# Minibinder contacts on a UPF0033 domain

The binder covers a surface formed by two helices and a loop of a UPF0033 domain-containing protein from Gammaproteobacteria.

Target sequence: MSHQTLDMSGHNCPMPILKTKQALTAMNAKDTIEVICTDKGSTKDFIAFCNQTGNALISHSDQDNHFIFHIEKS

Starting binder, 74 residues: SSDDEARAKVTKLVIKYLIKALDNGGYITEELLEEFREALKKIPPSPSIERYTENAIAVFEEILEKQKEKKKNG

Predicted starting complex, target first:
Amino acid sequence: MSHQTLDMSGHNCPMPILKTKQALTAMNAKDTIEVICTDKGSTKDFIAFCNQTGNALISHSDQDNHFIFHIEKS
Amino acid sequence: SSDDEARAKVTKLVIKYLIKALDNGGYITEELLEEFREALKKIPPSPSIERYTENAIAVFEEILEKQKEKKKNG
Repeated sequence: MSHQTLDMSGHNCPMPILKTKQALTAMNAKDTIEVICTDKGSTKDFIAFCNQTGNALISHSDQDNHFIFHIEKS
Repeated sequence: SSDDEARAKVTKLVIKYLIKALDNGGYITEELLEEFREALKKIPPSPSIERYTENAIAVFEEILEKQKEKKKNG
């Protein structure tokens, strides 16, 4: 299993979703990615993204407009 | 809020069409982009919808353009 971090700070919808999808395409099952966002709508975006793509949203956090999503490729 | 709703509607379509592109070997086609534009037109317009729509289309167009460059070089 591998893990990587994708820093999307300062990027607006839909760039974080696009870049996350691109990264996931290159990943293997059970690999994980941490995505860092600063857009307040990001939590809803990534919940919808994971639900629709079947990848697992392991956890997420929200601190001072920094949003971190831990996603596991299914 | 109305901005949150606009973002959610556009993001849902973005994710749907990214998934369709993956089913097509990861390729966005001119036809797929046109289907995406038509789907976006069905969303009732607002300043927020227009802003998110423009961003999403620009991202898809950039992907399509990069695909054409790879074909020329490959």

On the target, the loop residues C13 and P14 lead into a helix bearing M15, I17, L18, K21, Q22 and T25. The other helix presents G41, K44, D45, A48, F49, Q52 and T53. The starting binder meets this surface with its helices 1 and 3.

All structures here are predicted, and every outcome is computed from their interfaces rather than measured. Each variant is made from the running best and compared with it. Replacements are always in the binder, and target residues are marked as such.

## Helix 1 and helix 3 across the target's face

The variant L18I/I19V changes two neighbours on helix 1: L18 lies against target L18 and K21, and I19 against target Q52 and T53. The predicted effect is positive, and this becomes the running best. I18 keeps both partners and adds target F49, while V19 keeps only target Q52. The branched isoleucine may fit better between the target helices, though the two replacements cannot be judged separately.

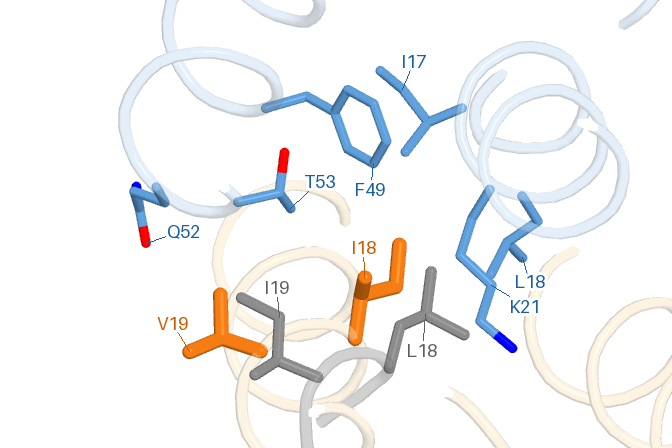
L18I/I19V, with old side chains in gray, new ones in orange, and target residues including L18, K21, F49 and Q52 in blue. In every panel, a dashed line is a polar contact in that particular model; some don't hold up in repeat predictions, and the text doesn't count them.

On helix 3, Y52F/E62F replaces a tyrosine touching target C13 and a glutamate salt-bridged to target K19. This variant is expected to be a weaker binder. F52 still meets target C13, but F62 finds no lasting partner, and binder R7 loses its salt bridge to target D45. The lost charge pairs are a plausible cause.

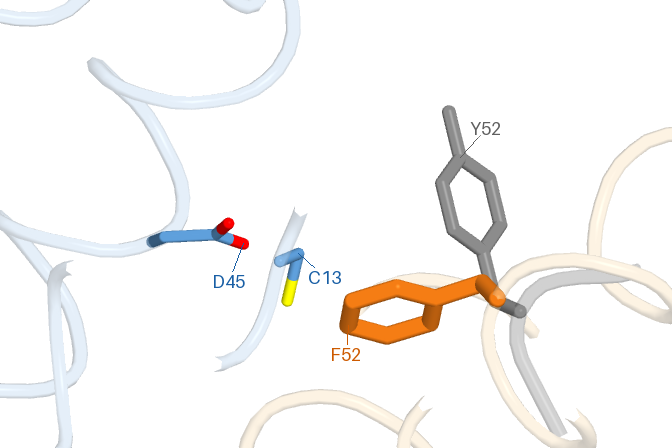
Y52F near target C13 and D45, with the old binder laid onto the new pose.

V19H/V59Y puts rings in place of two valines, V19 against target Q52 and V59 against target M15 and L18. Its predicted effect is negative. Y59 keeps the same partners and H19 only grazes target K21. The binder shifts, losing the contacts of I15 with target A48 and I18 with target F49, which suggests that the added bulk unseats helix 1.

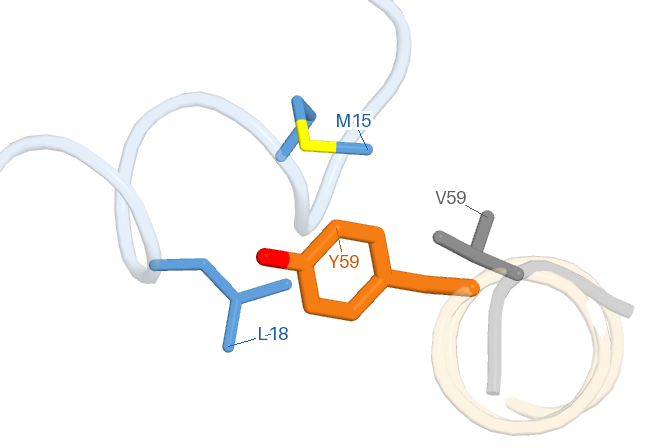
V59Y beside target M15 and L18, with the old binder overlaid on the new pose.

## Around target C13 and D45

R7M/N55I exchanges two polar side chains for hydrophobic ones. R7 touches target C13 and G41, hydrogen-bonds to that glycine's backbone and forms salt bridges with target D39 and D45. N55 hydrogen-bonds to the backbone of target C13. The predicted effect is negative, and the binder cannot be placed reliably. Neither new side chain can make those polar bonds, which may account for the result.

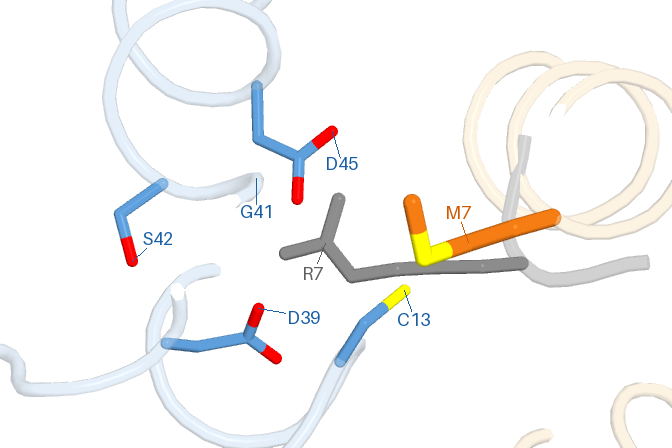
R7M with target C13, D39, G41 and D45.

In V14I/Y52R, the outgoing valine rests on target P14 and L18, and the tyrosine on target C13. The variant is expected to be a much stronger binder and becomes the running best. R52 retains target C13 and adds a salt bridge to target D45, while I14 only brushes target C13 and P14. The pose shifts: binder K12 gains a backbone hydrogen bond with target Q52, I18 reaches target I17, and R7 gives up most of its contacts. The new charge pair probably helps, but I14 and the shift may also contribute.

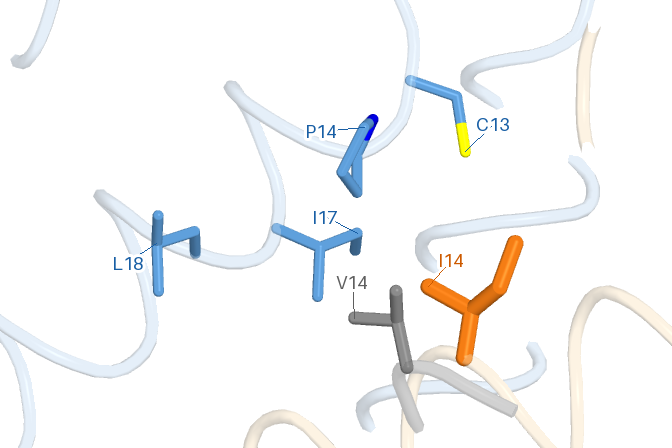
V14I among target C13, P14, I17 and L18.

## The target's A48, F49 and Q52 patch

I15K/V59A alters both contact helices. I15 sits on target A48, F49 and Q52, and V59 on target P14 and M15. The predicted effect is strongly negative, with no dependable model of the complex. Lysine would bring a charge onto a largely nonpolar patch, and alanine would cover less surface, so either could be responsible.

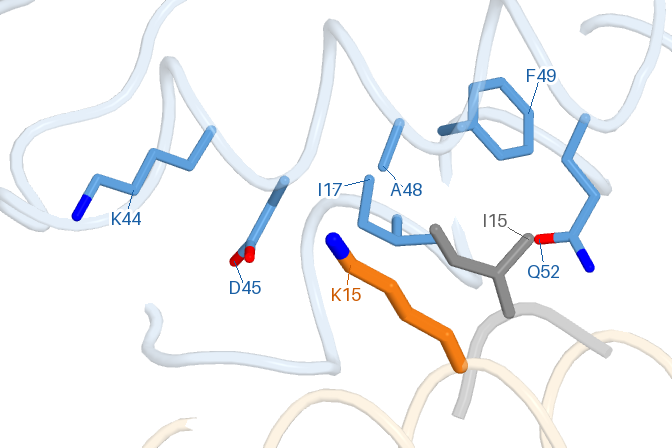
I15K with target A48, F49 and Q52.

I15M/R52N replaces the same isoleucine along with the arginine that meets target C13 and D45. A much weaker binder is expected, and its position on the target is uncertain. Asparagine cannot supply the salt bridge, and flexible methionine may fill the patch less snugly.

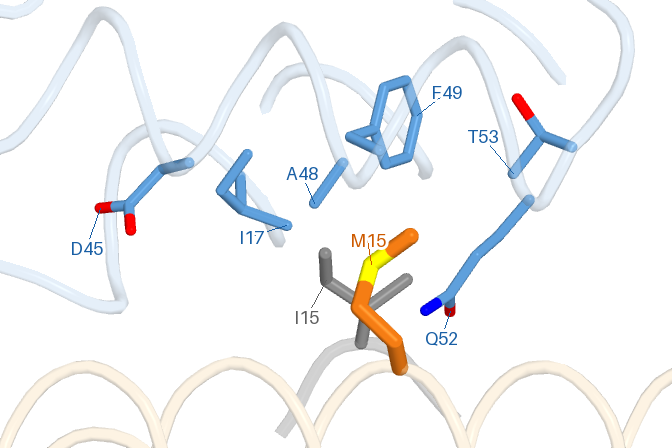
I15M near target A48, F49, Q52 and T53.

R7Y/I15L changes R7, now only skimming target G41, and swaps I15 for its isomer over target A48, F49 and Q52. The predicted effect is large and negative. No trustworthy pose emerges to explain it. Shape may matter at position 15 as well as hydrophobicity, or the tyrosine may be poorly accommodated.

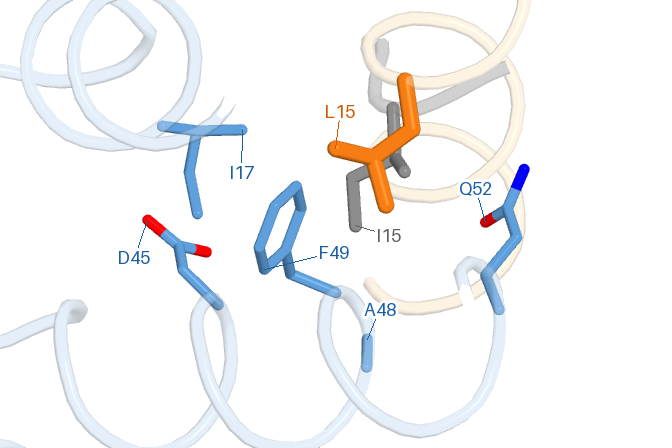
I15L with target I17, A48, F49 and Q52.

With T11R/I15V, the threonine against target D45 grows longer and the isoleucine on the patch shorter. The result is expected to be a weaker binder. R11 forms a salt bridge with target D45 and touches target K44 and A48, but V15 no longer reaches that alanine, and binder I18 loses target K21. An extra charge pair apparently does not offset the altered packing.

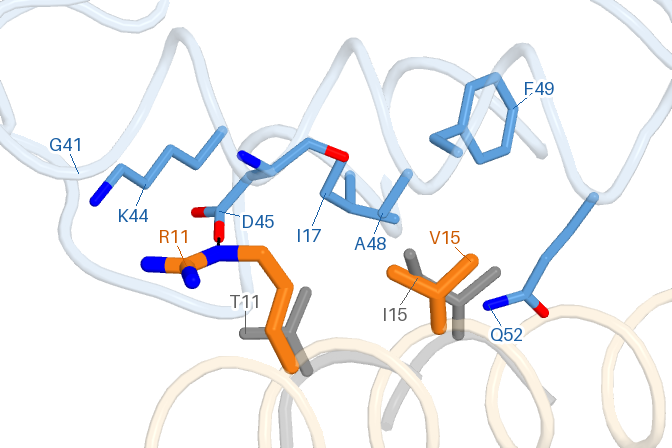
T11R/I15V with target K44, D45, A48, F49 and Q52.

## The flanks at target K21, P14 and D45

D23E/R52Q involves two salt bridges: D23 pairs with target K21, and R52 with target D45 while also touching target C13. Here the predicted effect is strongly negative. The glutamine stays against target C13, but both bridges disappear, and binder V59 loses target M15. Glutamate keeps the charge yet makes no stable contact, so side-chain length may matter at position 23.

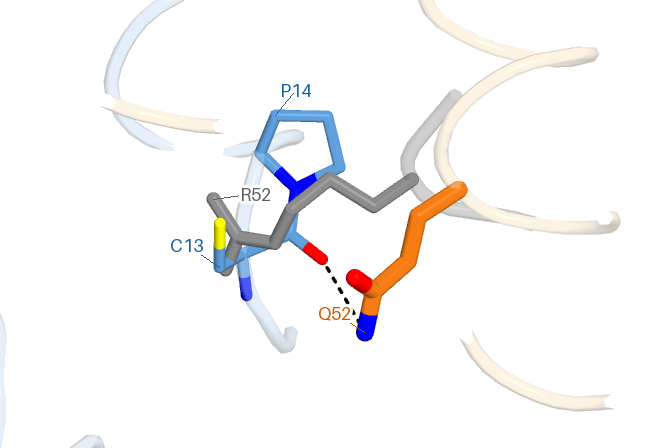
R52Q beside target C13 and P14, with the old binder superimposed on the new pose.

A56R/V59I enlarges A56, in light contact with target P14, and V59, which lies on target P14 and M15. This is expected to be a far weaker binder, and its placement is unresolved. Helix 3 may have little spare room beside the target's proline.

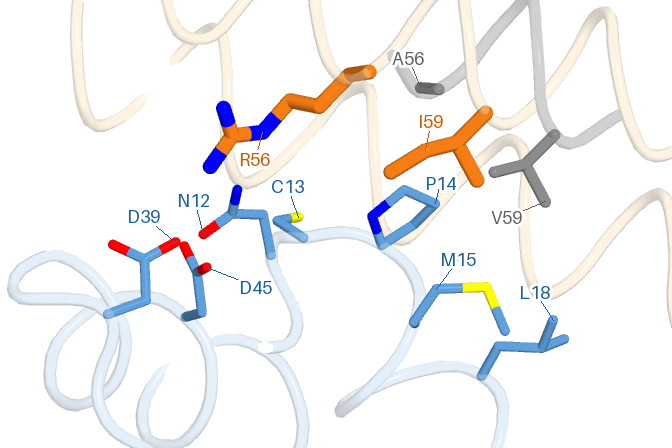
A56R/V59I with target C13, P14, M15 and L18.

In I14W/L22E, the isoleucine just reaches target C13 and P14, and the leucine leans on target L18, K21 and Q22. The predicted effect is strongly negative. W14 settles against target P14, and E22 touches target K21 and hydrogen-bonds to target T25, but binder D23 loses its salt bridge to that lysine. This loss, reduced nonpolar contact at position 22 or the bulk of tryptophan could outweigh the new bonds.

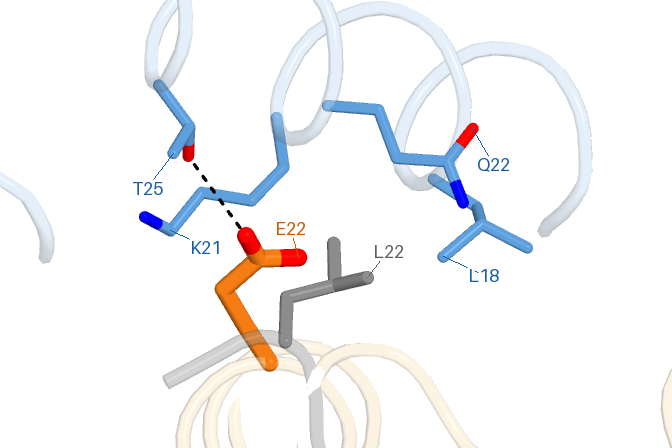
L22E among target L18, K21, Q22 and T25.

R7H/T11Y introduces rings where R7 grazes target G41 and T11 rests against target D45. A much weaker binder is expected. With no reliable pose, contacts offer no explanation, although tyrosine might crowd the target aspartate that binder R52 pairs with.

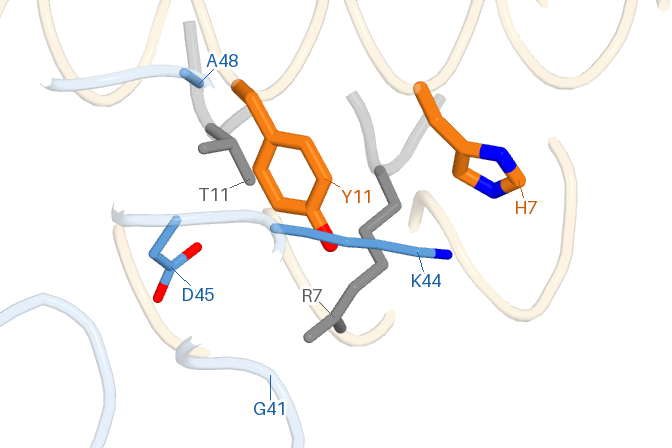
R7H/T11Y near target G41, K44, D45 and A48.

## Helix 1 and positions away from the target

L22V/G74Q shortens the leucine on target L18, K21 and Q22 and replaces the terminal glycine, which has no regular target partner. The predicted effect is positive, making this the running best. V22 keeps target K21 and Q22, and Q74 makes no persistent contact. A compact nonpolar side chain may suit this edge, but no added contact explains the gain, and Q74 could play a part.

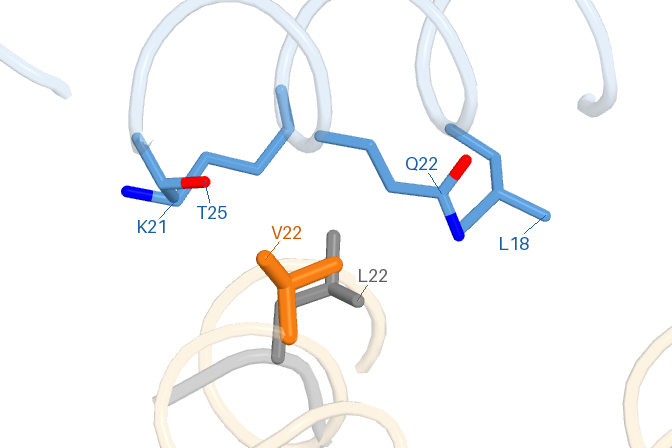
L22V among target L18, K21, Q22 and T25.

I15S/R52F puts a small polar residue in place of the isoleucine on target A48, F49 and Q52, and an aromatic one in place of the arginine at target C13 and D45. The variant is expected to be a much weaker binder and has no well-defined pose. It probably sacrifices both nonpolar packing and the salt bridge.

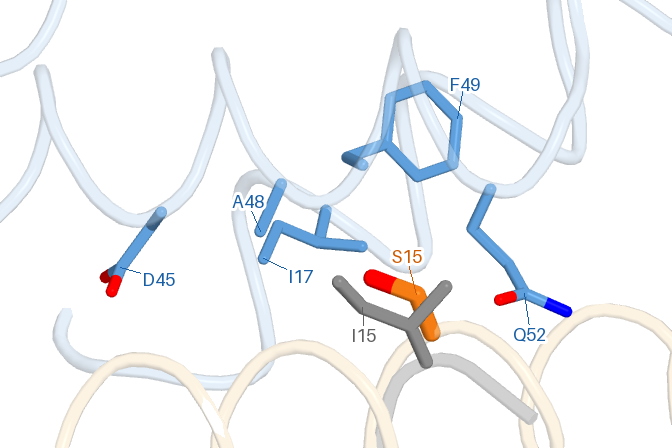
I15S with target D45, A48, F49 and Q52.

L40A/I49L changes L40 on helix 2 and I49 in a loop, neither in sustained contact with the target. The predicted effect is negative. The new residues also stay out of the interface, so contacts do not explain the result. Trimming the leucine may loosen the binder's own fold.

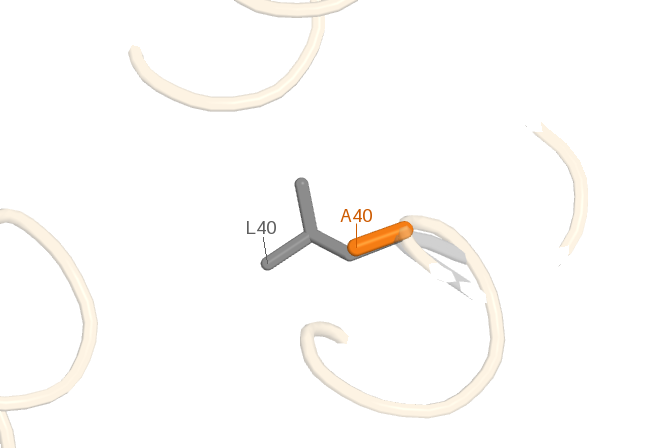
L40A, with no target residue close enough to be drawn.

## The whole interface

The best design overall carries V14I/L18I/I19V/L22V/Y52R/G74Q. Its interface is confidently predicted, and it is expected to be a much stronger binder than the starting design.

Final sequence: SSDDEARAKVTKLIIKYIVKAVDNGGYITEELLEEFREALKKIPPSPSIERRTENAIAVFEEILEKQKEKKKNQ

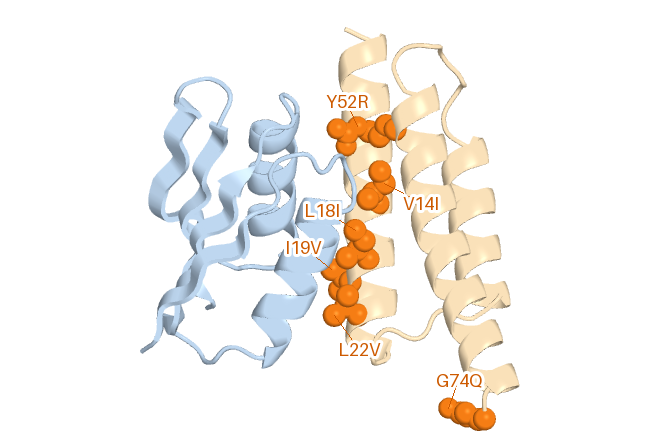
The final complex, with the target in pale blue, the binder in pale orange and side chains that differ from the start as orange spheres.

Because replacements come in pairs, preferences at single positions are inferences. The predictions favor a centre of branched nonpolar side chains: binder I15 on target A48, F49 and Q52, and I18 on target I17, L18 and K21. They favor compact valines alongside, with V19 and V22 at target K21 and V59 on target P14 and M15.

Around this centre, the predictions favor two charge pairs, binder R52 with target D45 and binder D23 with target K21. A small T11 also sits against target D45, and K12 makes a backbone hydrogen bond with target Q52.

The predictions disfavor variants that replace I15, even conservatively, or remove R52. The same holds for those that resize V59, enlarge positions 11 or 56, or combine tryptophan at 14 with glutamate at 22.